# Mutations in a minibinder designed against a Blastococcus thioredoxin-type protein

The target was a thiol-disulfide isomerase or thioredoxin from Blastococcus.

Target sequence: MRRLLAGLTAAVLLSACAADTENPDGPVQMESTLSACPEQPGEPARGAALMPALAFDCPGGGTLDLSRAPGVPTVVNLWGSWCAPCREELPMFQELANSAGEQVHVIGVISKDGVPQAESFASDAGVVFPSAFDGEGELMAELGINVLPHTYFLDAGGALVHTQVGPVASADELRGLVAEHLGVQL

Starting binder: MKSIEELFEENVREFFRQNGLDEDDYLFDLTSVDEDDDGYYFYFDLYNKKDGEPIGSYAFYSPKD

This is the structural model for those sequences.
Amino acid sequence: MRRLLAGLTAAVLLSACAADTENPDGPVQMESTLSACPEQPGEPARGAALMPALAFDCPGGGTLDLSRAPGVPTVVNLWGSWCAPCREELPMFQELANSAGEQVHVIGVISKDGVPQAESFASDAGVVFPSAFDGEGELMAELGINVLPHTYFLDAGGALVHTQVGPVASADELRGLVAEHLGVQL
Amino acid sequence: MKSIEELFEENVREFFRQNGLDEDDYLFDLTSVDEDDDGYYFYFDLYNKKDGEPIGSYAFYSPKD
């Protein structure tokens, strides 16, 4: 006795949901090959010298908020697809990112550029480390710089402890700067 | 109206000023210029004047305004 329940219901079906995700009109979230930006603690950045209090979205996901502590010693590299010298050095920053793990974060800031151009440029350079997007170049303007590349070294609390003006010459030099200014031997 | 050379030299002087560099210690060489509808892309090399050693390659964008 007890049939039932059939529930046929079945219904279910369908699903649908699936699919379509349709079209987001935003900057197509596609397939950014850049990694997501790391989470930051809620504490403000502190130190004798600080980065400008700006925040940017990251094409790979997340944000970079320079008003907050990074939580981990961090190398911030400003670059753009139009910057040929940046193209020459980006692989060295990727090598640092690969060797550092969570001991040091490498984060780019895509400066005065478009997301598709920057992602194509990063893909051609073999770069997947996280980068924030600053299409208007607000960070350059607030830093008072007009030339790329520039790289900023932050301790875990957000203090700016070193500025590298211009390109690094080798991955070994870059690791040396990390050891000297951030105290992390790689 | 400023020439491309004047725009280049103004931006290089600003670069030296921004970084506290004395331009008398350096040589710089404009290696190429590209143009889009809104401005110019300048590429240059920097050298230490006393020994001629290369320091690096740099780029900047200057709007036409």
């Amino acid at each position: 006795m007890r049939r039932l329940l059939a529930g046929l219901t079945a219904a279910v079906l369908l699903s649908a949901c699936a699919a379509d995700t349709e079209n987001p009109d935003g900057p197509v979230q596609m397939e950014s090959t850049l990694s997501a930006c790391p989470e930051q603690p809620g504490e403000p950045a502190r130190g004798a010298a600080l980065m400008p209090a700006l925040a940017f979205d990251c094409p790979g996901g997340g944000t970079l908020d320079l008003s907050r502590a990074p939580g981990v010693p961090t190398v911030v590299n400003l670059w753009g697809s139009w910057c040929a010298p940046c193209r020459e050095e980006l692989p060295m920053f990727q090598e640092l990112a690969n060797s550092a793990g969570e001991q040091v974060h490498v984060i780019g800031v895509i400066s005065k550029d478009g997301v598709p151009q920057a992602e194509s440029f990063a893909s051609d350079a073999g770069v997947v480390f996280p980068s924030a997007f600053d299409g208007e170049g607000e960070l350059m303007a607030e830093l008072g710089i007009n030339v790329l590349p520039h790289t900023y070294f932050l301790d875990a609390g957000g203090a700016l402890v070193h500025t590298q003006v211009g390109p690094v010459a080798s991955a070994d030099e870059l690791r040396g700067l990390v050891a000297e200014h951030l105290g992390v031997q790689l | 109206m400023k020439s491309i050379e004047e725009l280049f030299e103004e931006n290089v002087r600003e670069f030296f000023r921004q970084n506290g560099l004395d331009e008398d210690d350096y040589l710089f060489d404009l290696t190429s210029v590209d143009e889009d509808d809104d401005g110019y892309y300048f590429y240059f090399d920097l050298y230490n004047k006393k020994d001629g050693e290369p320091i690096g390659s740099y780029a900047f964008y200057s709007p036409k305004d």

All structures and effects below come from computational prediction, and real binding may differ.

## 1. Y26F/S57A

Y26F/S57A left predicted binding essentially unchanged, so the starting design remained the incumbent. Binder position 26, in the first strand, made no lasting target contact as either residue. In the third strand, Ala57 rested against target Pro85 as Ser57 had, suggesting that the serine hydroxyl was dispensable.

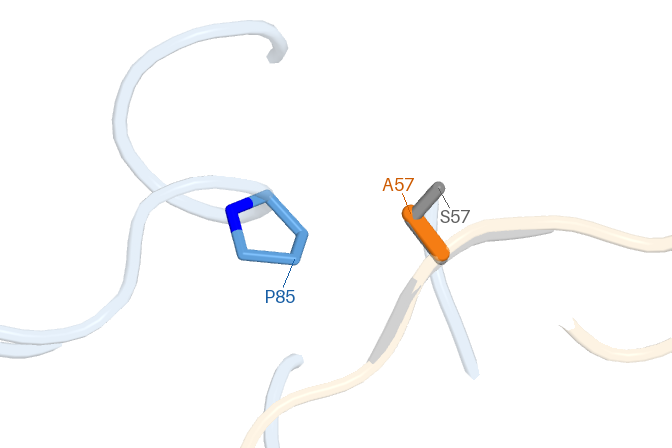
S57A beside target Pro85, with the old side chain in gray, the new one in orange and target residues in blue. Throughout, dashed lines are the polar contacts of just the one model drawn; the description keeps to bonds found in a majority of the models.

## 2. Q18H/Y58W

Q18H/Y58W was predicted to diminish binding and was dropped. In the incumbent, Gln18 of the binder's helix hydrogen-bonded to the backbone of target Gly144 and Asn146, while Tyr58 in the third strand covered target Val147, Val165, Gly166 and Pro167. The variant could not be placed reliably. Histidine's shorter reach or tryptophan's bulk might have been responsible.

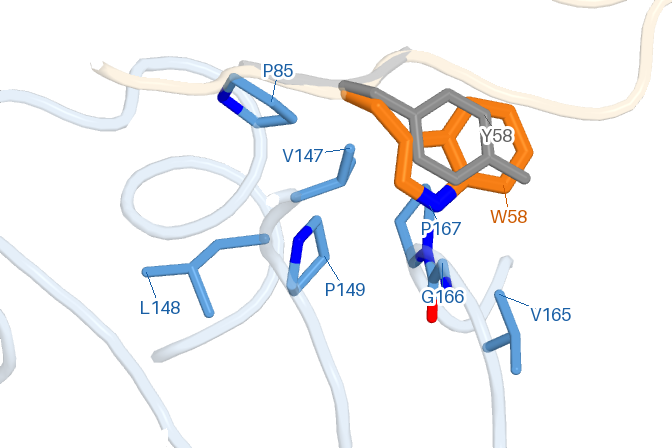
Y58W with target Val147 and Val165 to Pro167.

## 3. A59R/F60M

By the model, A59R/F60M was far less likely to bind, and it was discarded. Binder Ala59 had nestled against target Trp82, Cys83 and Pro85 while pairing its backbone with Leu148, and binder Phe60 had leaned on target Val147. No dependable complex emerged. Arginine plausibly crowded the strand pairing, although losing the aromatic ring could also have mattered.

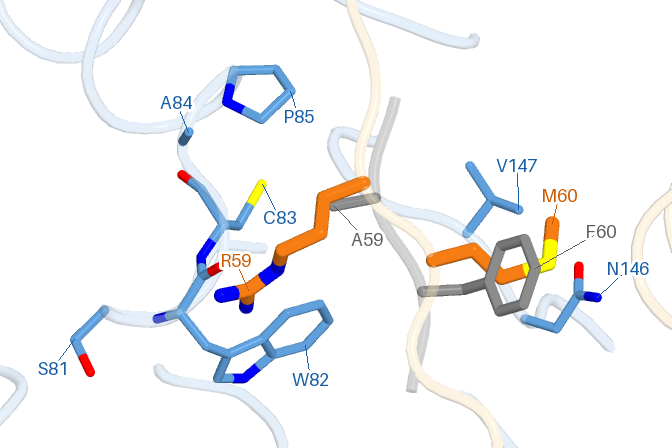
A59R/F60M laid onto the incumbent's pose, near target Trp82, Cys83, Pro85 and Val147.

## 4. S57A/Y58F

S57A/Y58F was predicted to boost binding and became the incumbent. Binder Ala57 stayed against target Pro85. Binder Phe58 kept tyrosine's contacts with target Val147, Val165 and Gly166 but gave up Pro167. A ring without a hydroxyl may suit this largely nonpolar patch better. The neutral result of variant 1 pointed toward Y58F, though that mutation was not tested alone.

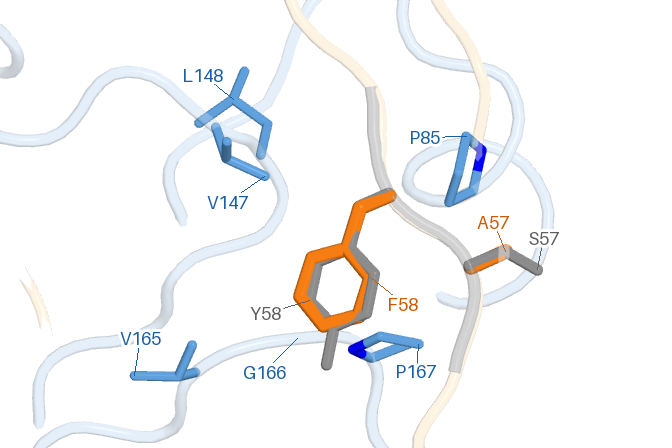
S57A/Y58F with target Pro85, Val147 and Val165 to Pro167.

## 5. F15K/F58Y

The model rated F15K/F58Y less likely to bind than the incumbent, which was kept. Binder Phe15 had reached from the helix to target Val147 and Val165, whereas Lys15 only grazed Asn146. Binder Tyr58 exchanged target Val165 for Pro167. The helix lost hydrogen bonds to target Gly144 and Asn146, although the third strand gained contacts with Asn146 and Lys112. Weaker nonpolar coverage of the valines was a plausible cause.

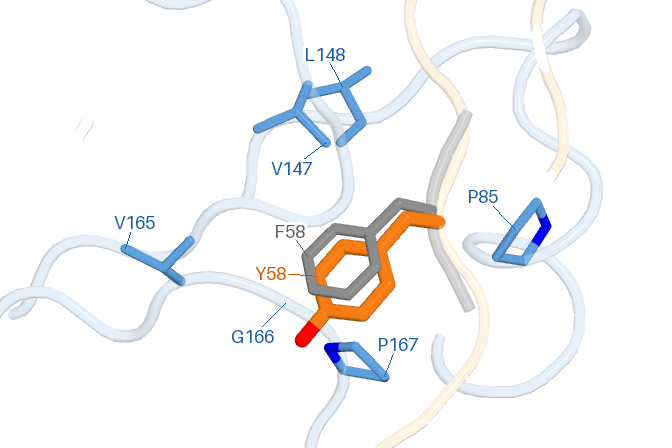
F58Y with target Val147 and Val165 to Pro167.

## 6. E14N/Q18L

E14N/Q18L made little difference to predicted binding and was not retained. Position 14 of the binder's helix only brushed target Asn146, before and after. Binder Leu18 still lay against target Gly144 and Asn146 but could not form glutamine's hydrogen bonds, which therefore seemed replaceable.

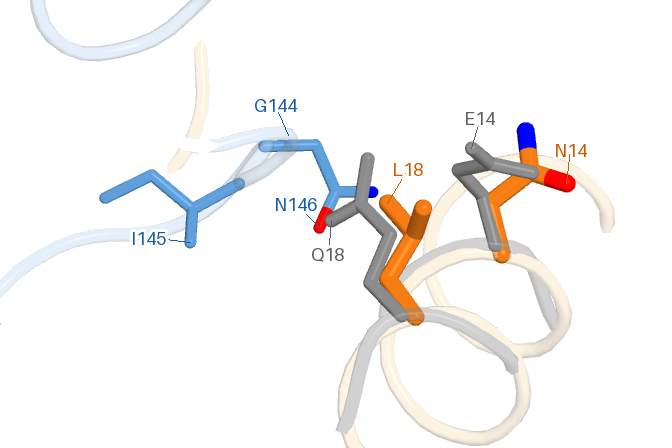
E14N/Q18L beside target Gly144, Ile145 and Asn146.

## 7. F44Y/G56L

F44Y/G56L was predicted to diminish binding sharply and was rejected. In the binder's second strand, Phe44 had touched target Val147, but Tyr44 did not. Binder Leu56 took up that valine, whereas Gly56 had merely skimmed target Pro167. The binder shifted, and its Gln18 lost contact with target Gly144 and Ile145 and its hydrogen bond to Asn146. The added hydroxyl or leucine's bulk may have forced the move.

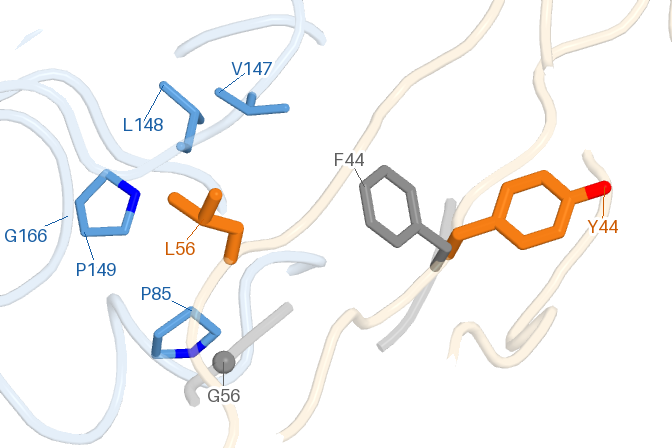
F44Y/G56L near target Val147, with the old binder laid onto the new pose.

## 8. N11S/N19D

With N11S/N19D, the binder was less likely to bind, by the model, and the incumbent stood. In the binder's helix, Ser11 preserved the backbone hydrogen bond to target Asn146. Binder Asn19 had packed against target Val165, but Asp19 made only glancing contact with it and His150. A charge may have been unwelcome beside the nonpolar valine.

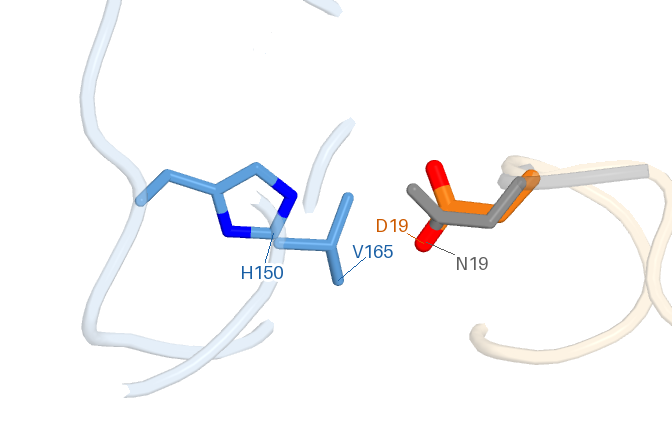
N19D beside target His150 and Val165.

## 9. E14H/Y43W

Predicted binding fell with E14H/Y43W, and neither mutation was kept. In the second strand, binder Trp43 reproduced tyrosine's hydrogen bond to the target Trp82 backbone and its contact with Ala84. Binder His14 newly bonded to the backbone of target Gly144 and packed against Asn146, to which binder Asn11 gained a hydrogen bond. Binder Gln18 meanwhile lost its bonds to both residues. This exchange did not clearly explain the decline.

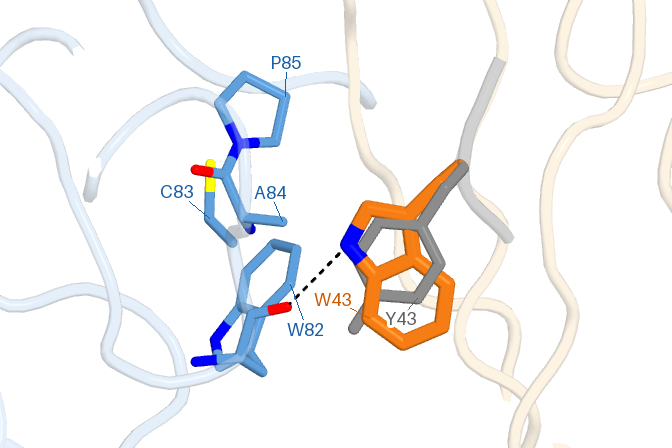
Y43W beside target Trp82 to Pro85.

## 10. F15L/Q18R

F15L/Q18R was expected to diminish binding and was set aside. Binder Leu15 reached target Val147 but no longer Val165. Binder Arg18 held on to target Gly144 while losing Ile145 and Asn146. As in variant 5, replacing Phe15 reduced valine coverage, suggesting that the ring's breadth was useful, but both variants carried a second mutation.

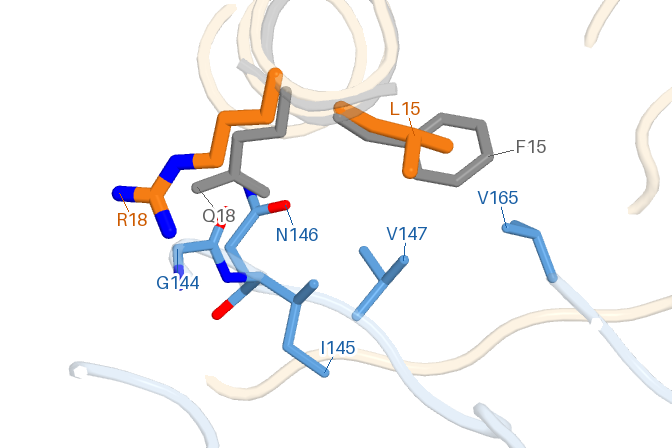
F15L/Q18R with target Gly144 to Val147 and Val165.

## 11. E14Y/Q18I

E14Y/Q18I was more likely to bind, by the model, and replaced the incumbent. Binder Tyr14 lay along target Gly144 and Asn146 and hydrogen-bonded to the Gly144 backbone, which glutamate had not reached. Binder Ile18 retained only the contact with target Ile145, and binder Asn11 gained a hydrogen bond to target Asn146. Tyrosine may have taken over glutamine's polar role while isoleucine supplied a nonpolar partner for Ile145.

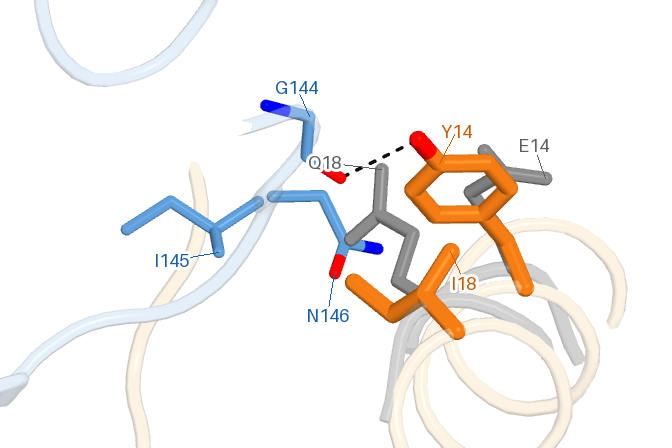
E14Y/Q18I beside target Gly144, Ile145 and Asn146.

## 12. G56T/Y61F

The model predicted that G56T/Y61F would greatly diminish binding, and the pair was not adopted. In the binder's third strand, Thr56 and Phe61 turned marginal contacts with target Pro167 and Trp82, respectively, into firmer packing. Binder Asn19 lost target Val165. These modest changes did not account for so large a drop.

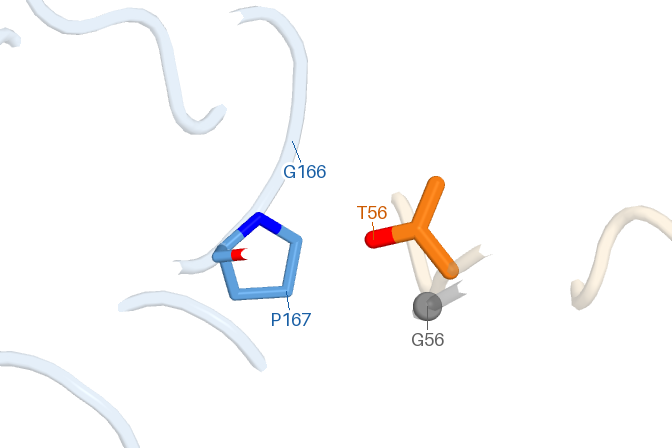
G56T beside target Gly166 and Pro167.

## 13. Y43N/G56T

Y43N/G56T boosted predicted binding and became the incumbent. Binder Asn43 hydrogen-bonded to the backbone of target Trp82 and Ala84, where tyrosine had bonded only to Trp82. A compact amide may fit this stretch of backbone better than a ring. Binder Thr56 remained at the fringe of target Pro167, and binder Tyr61 gained target Lys112. The improvement came although binder Tyr14 lost target Gly144 and binder Asn11 lost its added bond to Asn146. Threonine at 56 was evidently tolerable here, despite variant 12.

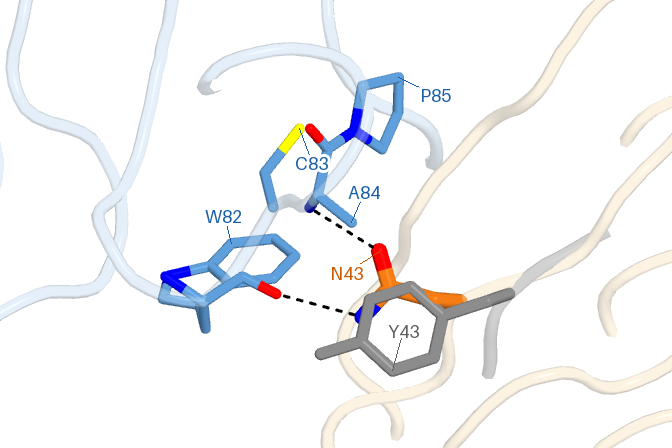
Y43N beside target Trp82 to Pro85.

## 14. F58Y/Y61P

F58Y/Y61P was much less likely to bind, according to the model, and was discarded. Binder Phe58 had covered target Val147, Val165 and Gly166, and binder Tyr61 had touched target Lys112, but the variant yielded no trustworthy arrangement. Earlier designs had docked with Tyr58, so proline was the likelier cause: it lacks a backbone NH and tends to distort strands.

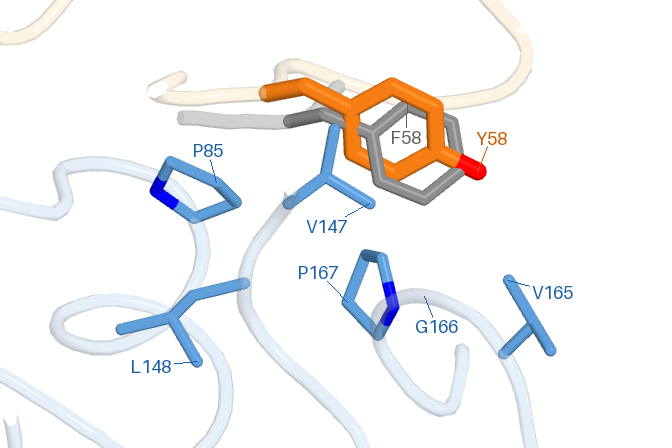
F58Y laid onto the incumbent's pose, near target Val147 and Val165 to Pro167.

## 15. I18Q/G39D

I18Q/G39D was predicted to boost binding, and both mutations were carried forward. Binder Ile18 had by then only skimmed target Gly144 to Asn146, and the restored glutamine made no persistent contact. In the second strand, binder Asp39 formed a salt bridge with target Lys112 where glycine had offered nothing, a plausible but unisolated source of the gain. Binder Phe15 gained target Val165. At target Asn146, binder Phe60 replaced Tyr14 as a packing partner, and Asn11 bonded through its side chain instead of its backbone.

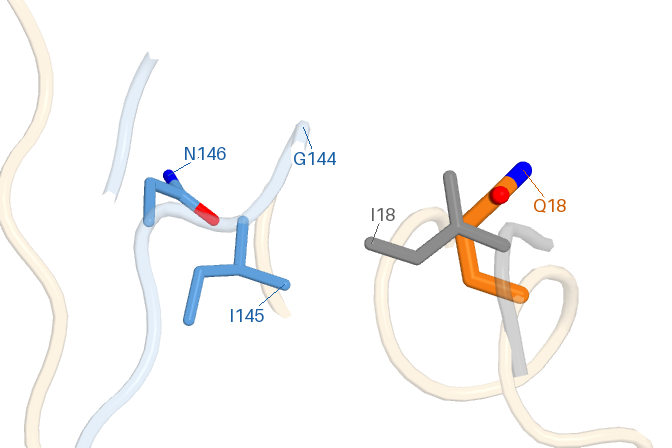
I18Q beside target Gly144, Ile145 and Asn146.

## 16. A59L/F60H

A59L/F60H diminished predicted binding severely, leaving the incumbent in place. Binder Ala59 had sat against target Trp82 and Cys83 and paired with Leu148, while binder Phe60 covered target Asn146 and Val147. The model found no convincing complex. As in variant 3, a larger residue at 59 may not have fitted, and a more polar ring may have suited Val147 poorly.

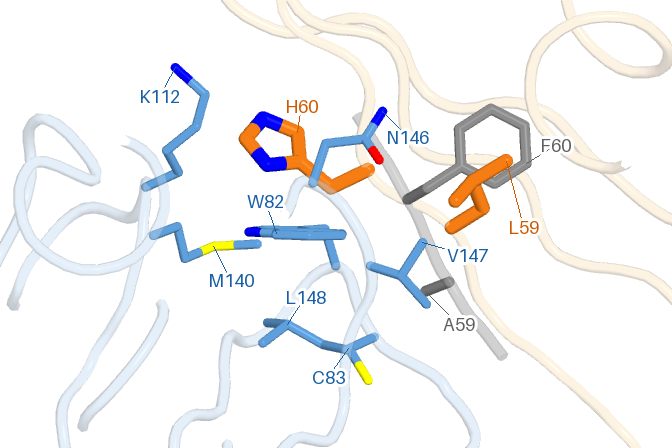
A59L/F60H laid onto the incumbent's pose, near target Trp82, Cys83 and Asn146 to Leu148.

## 17. P54F/Y61F

P54F/Y61F was about as likely to bind as the incumbent, by the model, and was not retained. Binder position 54, in a loop, had no stable target contact either way. Binder Tyr61 by then packed against target Trp82, Lys112, Met140 and Asn146 and bonded to Asn146 through its backbone. Phe61 preserved all of this, so the hydroxyl seemed unnecessary in this design, and variant 12 remained unexplained.

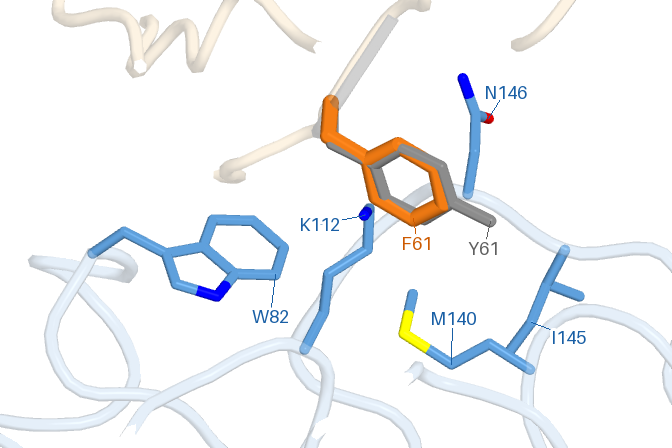
Y61F among target Trp82, Lys112, Met140 and Asn146.

## Final design and what the predictions favored

Variant 15 was the best overall. It differed from the start by E14Y/G39D/Y43N/G56T/S57A/Y58F, had a confidently modelled interface and was predicted to be far more likely to bind.

Final binder: MKSIEELFEENVRYFFRQNGLDEDDYLFDLTSVDEDDDDYYFNFDLYNKKDGEPITAFAFYSPKD

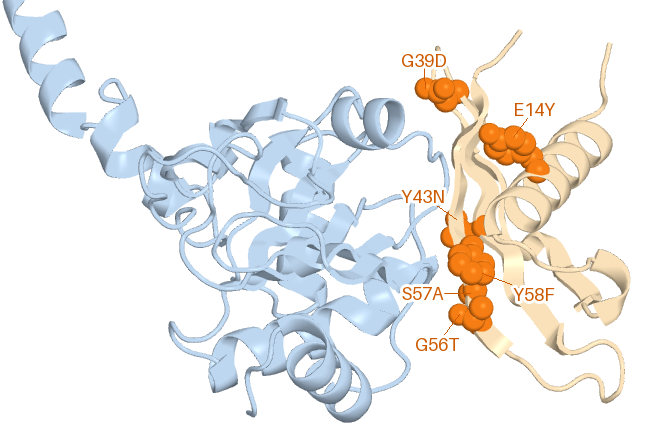
The final complex, with the target in pale blue, the binder in pale orange and side chains that differ from the start as orange spheres.

The predictions favored a binder whose third strand paired with the target backbone, through Ala59 to Leu148 and Tyr61 to Asn146. Along that strand, they favored small side chains at 57 and 59, against target Pro85, Trp82 and Cys83, and aromatic rings at 58, 60 and 61. Phenylalanines at binder positions 15, 58 and 60 covered the nonpolar surface around target Val147 and Val165, and binder Tyr41 packed against target Trp82.

Around this core, the favored polar groups had specific partners: binder Asp39 with target Lys112, Asn43 with the backbone of target Trp82 and Ala84, and Asn11 with target Asn146. Binder positions 14 and 18 showed no consistent requirement.

The predictions disfavored variants that enlarged Ala59 while replacing Phe60, put proline at 61, combined Tyr44 with Leu56, replaced Phe15, or placed tryptophan at 43 or 58 or aspartate at 19. Because mutations were always tested in pairs, these individual preferences remained inferences.